# Substitutions in a minibinder against a Pseudoduganella antirestriction protein

The target is an antirestriction protein from Pseudoduganella.

Target sequence: MDCSNGNAVVERVVRAQRVGEAGRIDCLPRHFGVMGIVAEHATYGTLARLSENYRGGYWHYYELDNGGFYMAPDGDKPYLMIVEGNGYEGIVSPDAAGIIACAMVYSHLSFRWDGAQFVRAFHQLREFIFMHGEHTDILQALD

Starting binder: MSEQIRYALAAAAREGTDDPEEIAEILEDEYEEFKNAPEDDGFFKDIADFLEEVIEEFKRENL

This is the structural model for those sequences.
Amino acid sequence: MDCSNGNAVVERVVRAQRVGEAGRIDCLPRHFGVMGIVAEHATYGTLARLSENYRGGYWHYYELDNGGFYMAPDGDKPYLMIVEGNGYEGIVSPDAAGIIACAMVYSHLSFRWDGAQFVRAFHQLREFIFMHGEHTDILQALD
Amino acid sequence: MSEQIRYALAAAAREGTDDPEEIAEILEDEYEEFKNAPEDDGFFKDIADFLEEVIEEFKRENL
């Protein structure tokens, strides 16, 4: 629930900031250390598995103001997403496609013996997902 | 591949090491974790294959 005018209860709004080109080299190491190279590779592969119309390309990095991170493909072309495990099928923006792929990767990596950073990353991204305009599709893909 | 090497060096520096042998050991430990993980959809195997390539290139350039 968002903060209402005159109410002492405040819900935190999580916002995303696109990382500029100069900041990209340090972004993933700051979030994930050495494992950032794995997370990035796995994210590209995950989207490729979920959507036949993904053809590679440039990805934007996003910093979340709760400390989280995600990345998403450039462009405006929508992605048909098919998640075999839960039967989800839907068409989403590049931004939502990236969020879905990242969240799945964080979930997979969180089961490692030292997966706490990915548990945290998943939680931080999930906070942002609830505020996203495509939250219904994103949550259904992840369910 | 040299972008992945620059990444590995940058990440290690943030963790307080610039010793290439220590960096290689960190990468090899991660590789073994993924290589030995239970796998039923290829996710961990793909990561292990990728890390194997990264480790080979890292050792060639830094060791």

All structures and outcomes here are computed predictions, and none has been confirmed by experiment.

## p.Ala11Leu/p.Leu51Tyr

What happens when side chains in the binder's first and third helices both grow? Predicted affinity is essentially unchanged, so the starting design remains the running best. Ala11 sat against target Pro29, Gly33 and Val34, and Leu51 against target Val38. The pose shifts, perhaps to accommodate the bulk, leaving Leu11 only grazing Val34 and Tyr51 grazing Val38.

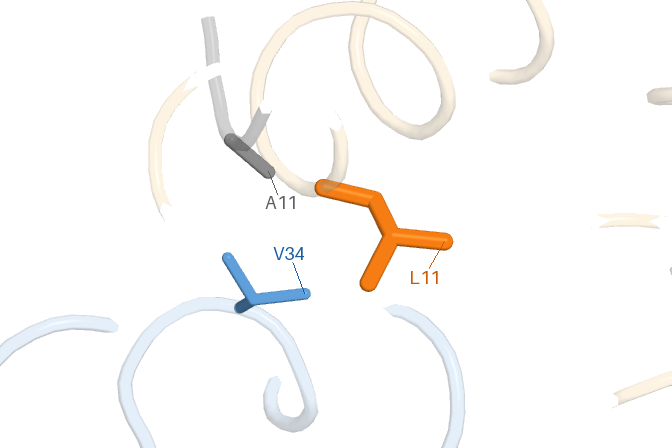
p.Ala11Leu near target Val34, with the old binder laid onto the new pose, the old side chain gray, the new one orange and target residues blue. These views use one predicted model apiece and draw its polar contacts as dashes; only those that persist from model to model count as bonds in the text.

## p.Glu33Lys/p.Leu51Ile

How does a charge reversal in the second helix fare alongside a leucine isomer? The mutant comes out level in the prediction. Glu33 rested on target Trp113, whereas Lys33 only brushes it and Arg112. Ile51 preserves the hydrophobic contact with target Val38.

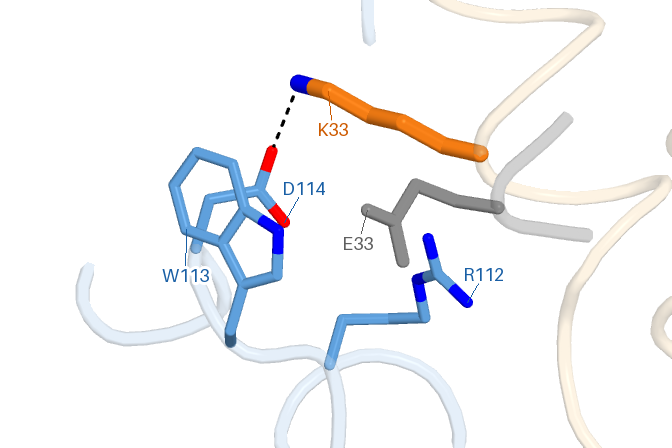
p.Glu33Lys with target Arg112, Trp113 and Asp114.

## p.Phe44Thr

Can a small polar residue replace this third-helix ring? Predicted binding holds steady. Phe44 hardly reached target His108 and Thr44 has no consistent target contact, so there was probably little to lose.

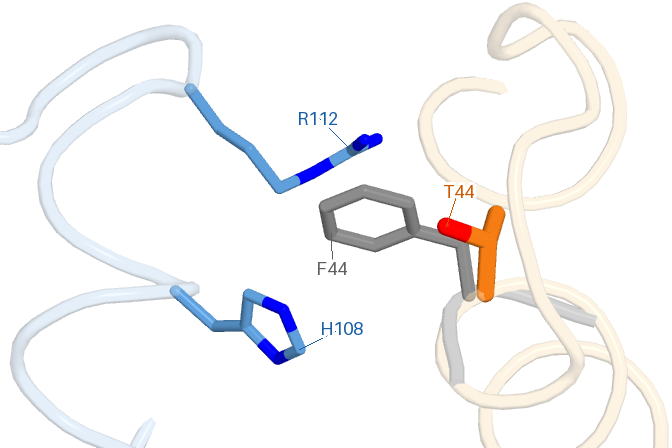
p.Phe44Thr with target His108 and Arg112.

## p.Glu30Tyr/p.Leu51Ile

What if Ile51 is paired with an aromatic in the second helix? Predicted affinity decreases. Glu30 lay against target Met35 and formed a salt bridge with Arg112. Tyr30 contacts target Val34, Met35 and Trp113 and hydrogen-bonds to Asp114, but gives up the bridge, while binder Phe34 loses target Val38. Ile51 still meets Val38 and was tolerated earlier, which casts suspicion on the tyrosine without isolating it.

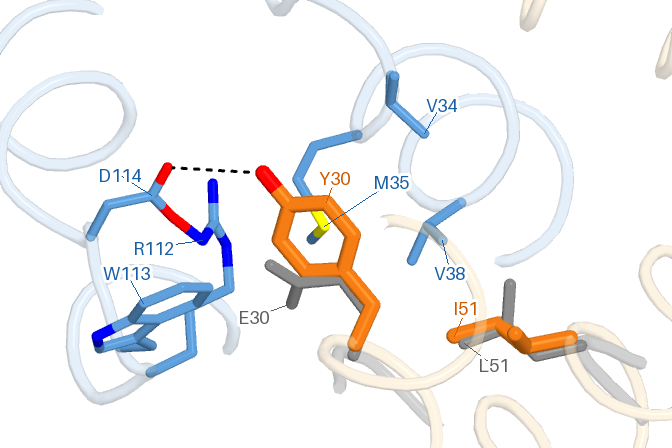
p.Glu30Tyr/p.Leu51Ile with target Val34, Met35, Val38, Arg112, Trp113 and Asp114.

## p.Glu33Phe/p.Phe50Leu

What comes of adding a ring to the second helix and removing one from the third? Predicted binding is far weaker. Position 33 trades target Trp113 for Arg112. Phe50 spanned target Ile37 and His41, but Leu50 reaches only His41, and binder Asp46 loses its hydrogen bond to that histidine. Thinner packing here is a plausible cause, though either substitution could contribute.

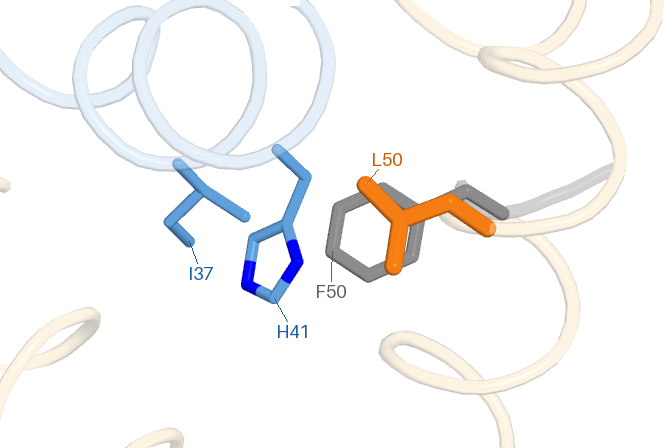
p.Phe50Leu with target Ile37 and His41.

## p.Tyr7Met

How does a flexible side chain compare with a ring in the first helix? Predicted affinity increases, and this mutant becomes the running best. Met7 keeps the tyrosine's contacts with target Leu28 and Ile37 and adds Tyr61. Its pliable, nonpolar chain may fit this hydrophobic patch more closely.

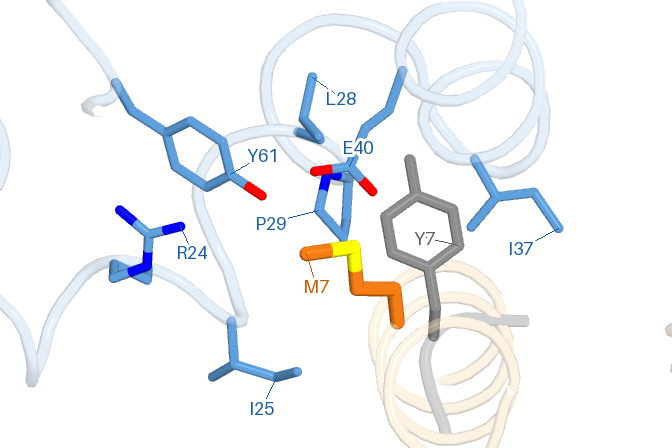
p.Tyr7Met with target Ile25, Leu28, Pro29, Ile37 and Tyr61 among the surrounding residues.

## p.Ala11Leu

What does Leu11 do as the only change to the running best? It is predicted to diminish binding sharply. Leucine retains target Gly33 and Val34 but loses Pro29, and binder Met7 loses target Tyr61. Alanine probably lets the helices approach closely. The earlier Leu11 mutant, with different residues at 7 and 51, may have avoided this cost by shifting its pose.

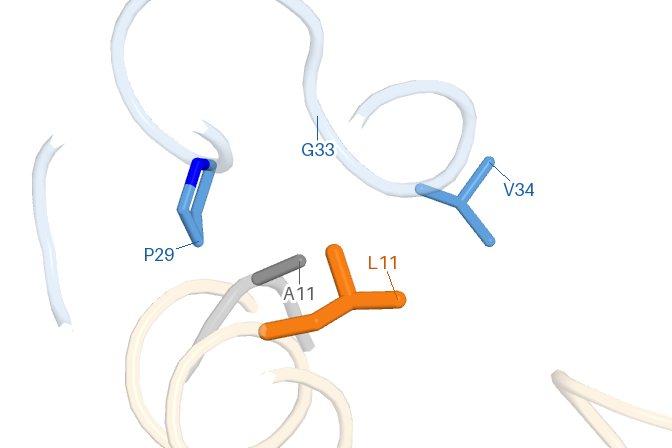
p.Ala11Leu with target Pro29, Gly33 and Val34.

## p.Leu27Phe/p.Ile47Ala

Can extra bulk in the second helix offset less in the third? The mutant comes out behind in the prediction. Phe27 settles against target Val34 and Ile37, which leucine only skimmed. However, Ile47 covered target Val38 and Ala42, while alanine scarcely reaches Val38. That lost packing may outweigh the gains, though the two effects cannot be separated.

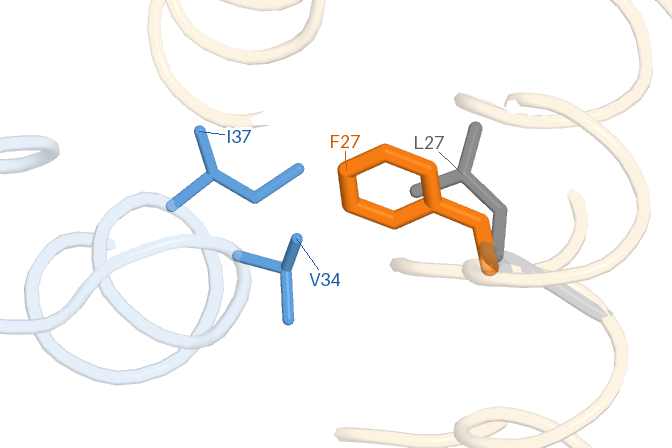
p.Leu27Phe with target Val34 and Ile37.

## p.Arg14Leu

Does the charge at this first-helix position matter? Predicted affinity stays about the same, and Arg14 is retained. Both side chains lie against target Pro29 and Arg30. Leucine removes the pairing of two positive charges, so that repulsion apparently costs little overall.

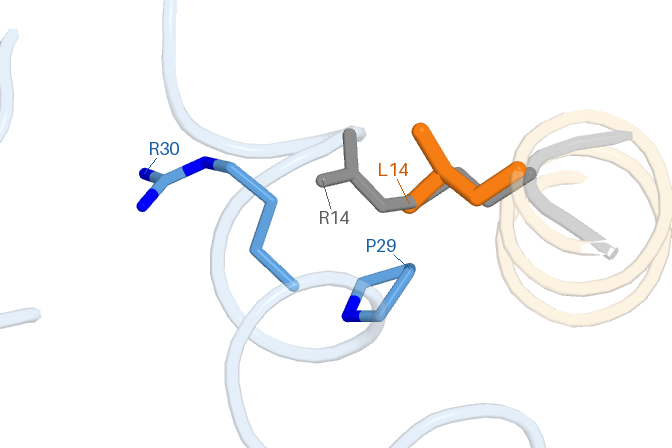
p.Arg14Leu with target Pro29 and Arg30.

## p.Arg6Trp

What does a large ring do near the start of the first helix? Predicted binding is weaker. Tryptophan contacts target Ile25, as arginine did. Elsewhere, binder Arg14 gains a salt bridge to target Asp26 and binder Phe44 loses target Arg112. These contacts offer no clear explanation for the decline.

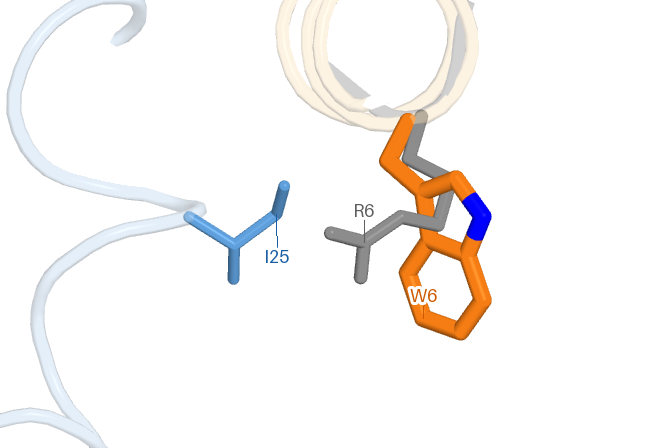
p.Arg6Trp with target Ile25.

## p.Glu30Arg/p.Phe34Gln

How does the second helix take a charge reversal together with a polar replacement for its ring? Predicted affinity decreases steeply. Arg30 lies against target Met35 and Trp113 but cannot form glutamate's salt bridge with Arg112. Phe34 nestled among target Met35, Val38, Leu109 and Arg112, whereas Gln34 meets only Trp113. Vacating that largely hydrophobic site probably hurts, and the reversed charge may too.

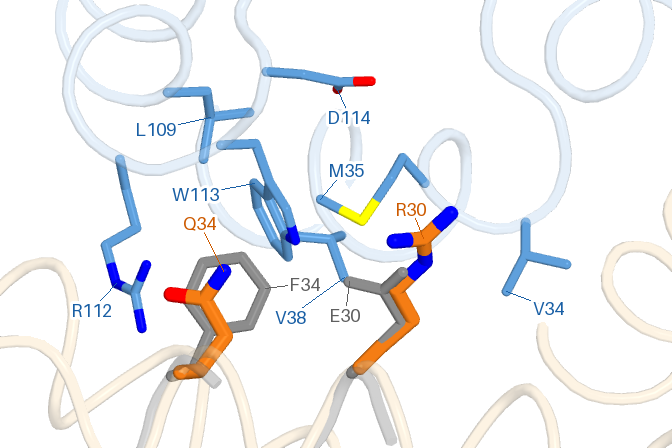
p.Glu30Arg/p.Phe34Gln with target Val34, Met35, Val38, Leu109, Arg112, Trp113 and Asp114.

## p.Leu51Phe

What about phenylalanine alone at position 51? The mutant comes out far behind in the prediction. Phe51 contacts target Val38, as leucine did, but binder Met7 loses target Tyr61, and binder Leu27 and Glu30 now meet target Val34. The ring may disturb neighboring packing. Tyr51 was tolerated, but only alongside Leu11 in a shifted pose.

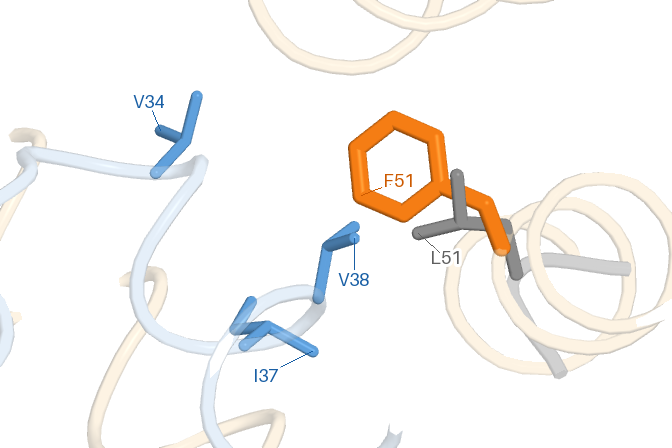
p.Leu51Phe with target Val34, Ile37 and Val38.

## p.Met7Glu/p.Phe43Trp

What follows from an acid in the first helix and a larger ring in the third? The pair is predicted to diminish binding. Trp43 keeps phenylalanine's contacts with target Ala42, Val105, His108 and Leu109. Glu7 abandons target Leu28, Ile37 and Tyr61 and sits near the like-charged Glu40, making it the likelier, though unproven, cause.

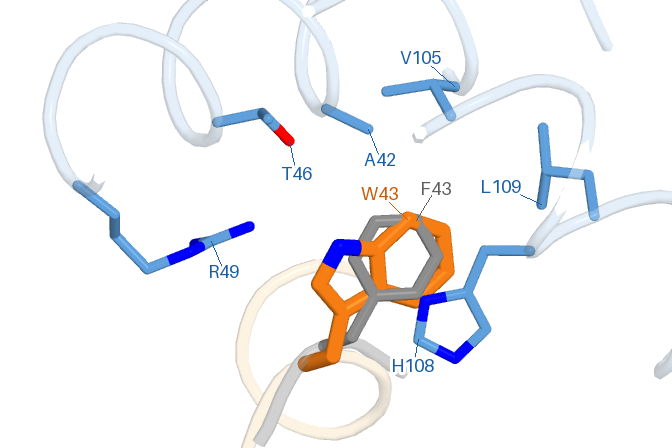
p.Phe43Trp with target Ala42, Thr46, Arg49, Val105, His108 and Leu109.

## p.Ala10Ile/p.Glu25Gln

How does a branched side chain in the first helix fare with one less charge in the second? Predicted binding is stronger, and both substitutions enter the running best. Ala10 touched only target Pro29, while Ile10 also reaches Ile25. Binder Met7 gains both of those residues and releases Tyr61. Binder position 25 has no consistent target contact before or after, so the wider hydrophobic packing is the likely source, though Ile10 is not tested alone.

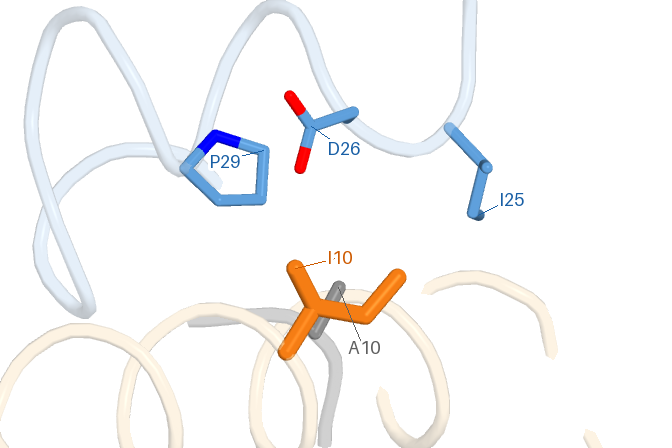
p.Ala10Ile with target Ile25, Asp26 and Pro29.

## p.Phe34Tyr/p.Phe50Leu

What happens when one phenylalanine gains a hydroxyl and another becomes leucine? Predicted affinity decreases greatly. Tyr34 exchanges target Met35, Val38, Leu109 and Trp113 for Arg112 alone. Leu50 loses target Ile37 and only grazes His41. The pose shifts, pulling binder Arg6 and Met7 off target Ile25. The hydroxyl may suit the nonpolar site poorly, but Leu50 also featured in an earlier large predicted loss.

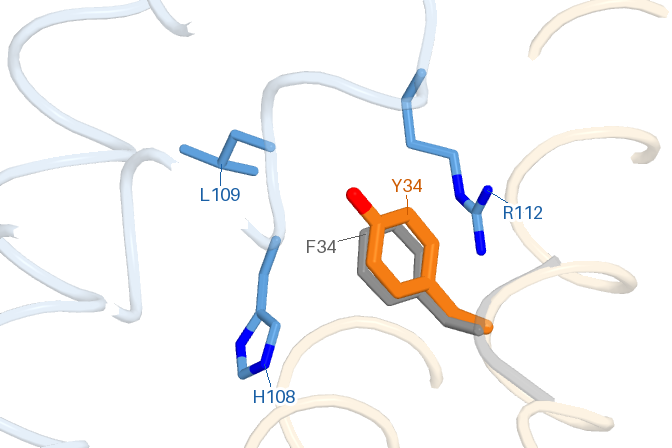
p.Phe34Tyr with target His108, Leu109 and Arg112, the old binder laid onto the new pose.

## p.Phe44Tyr

Does a hydroxyl matter at position 44? Predicted binding is about equal, so Phe44 stays. In the running best it rests on target His108 and Arg112, whereas tyrosine hydrogen-bonds to the His108 backbone. Together with the threonine mutant, this suggests a permissive position.

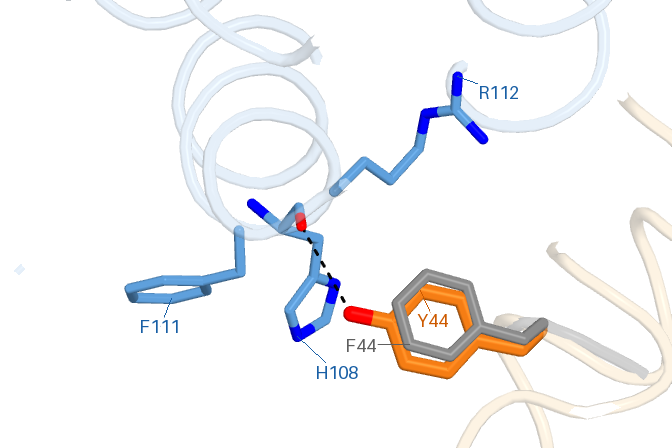
p.Phe44Tyr with target His108, Phe111 and Arg112.

## p.Glu53Lys

What does reversing a charge in the third helix do? Predicted affinity hardly moves, and Glu53 is kept. Neither side chain makes lasting contact with the target, which probably explains the indifference.

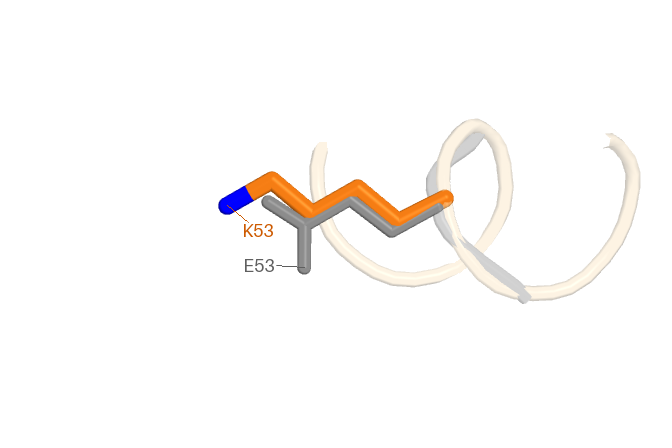
p.Glu53Lys, with no target residue close enough to be drawn.

## p.Leu27Lys/p.Asp46Asn

What if the second helix gains a positive charge and the third loses a negative one? Predicted binding is much weaker. Leu27 lightly touched target Val34 and Ile37, and Asp46 hydrogen-bonded to target His41. The mutant cannot be placed reliably on the target, so its contacts are unknown. Lysine may be unwelcome beside nonpolar residues, or asparagine may partner the histidine less well.

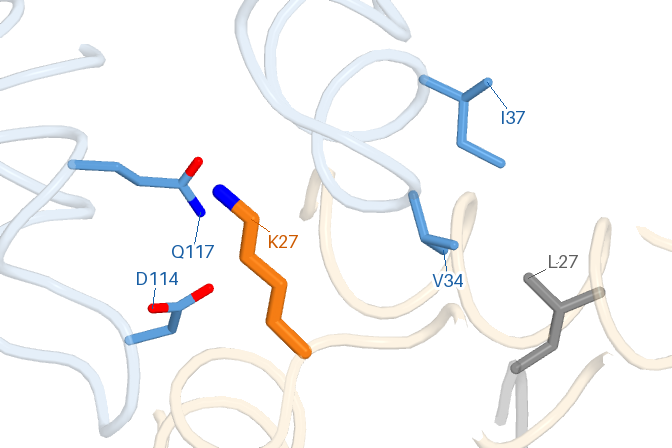
p.Leu27Lys with target Val34, Ile37, Asp114 and Gln117, the mutant laid onto the earlier design's pose.

## What the predictions favor

The best design overall carries p.Tyr7Met/p.Ala10Ile/p.Glu25Gln. It comes out far ahead of the start in the prediction, with a confidently modelled interface.

Final binder: MSEQIRMALIAAAREGTDDPEEIAQILEDEYEEFKNAPEDDGFFKDIADFLEEVIEEFKRENL

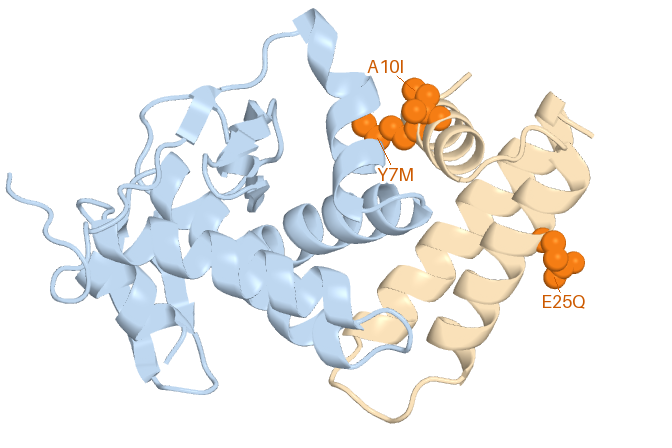
The final complex, with the target pale blue, the binder pale orange and side chains that differ from the start as orange spheres.

The predictions favor well-fitted hydrophobic packing over sheer bulk. On the binder's first helix, that means flexible Met7 and branched Ile10 over the target patch of Ile25, Leu28, Pro29 and Ile37, with small Ala11 against target Pro29, Gly33 and Val34.

In the other helices, they favor keeping Phe34 among target Met35, Val38 and Leu109, Phe50 across Ile37 and His41, and Phe43 against Ala42, His108 and Leu109. Aliphatic Ile47 and Leu51 cover target Val38, Asp46 hydrogen-bonds to target His41, and Glu30 is best retained near target Arg112. Most of these preferences rest on paired substitutions and are therefore tentative.

Binder positions 14, 44 and 53 appear tolerant. The predictions argue against adding Trp6, Leu11 or Phe51 alone and, less directly, against charge at 7 or 27, polarity at 34, and smaller side chains at 47 or 50.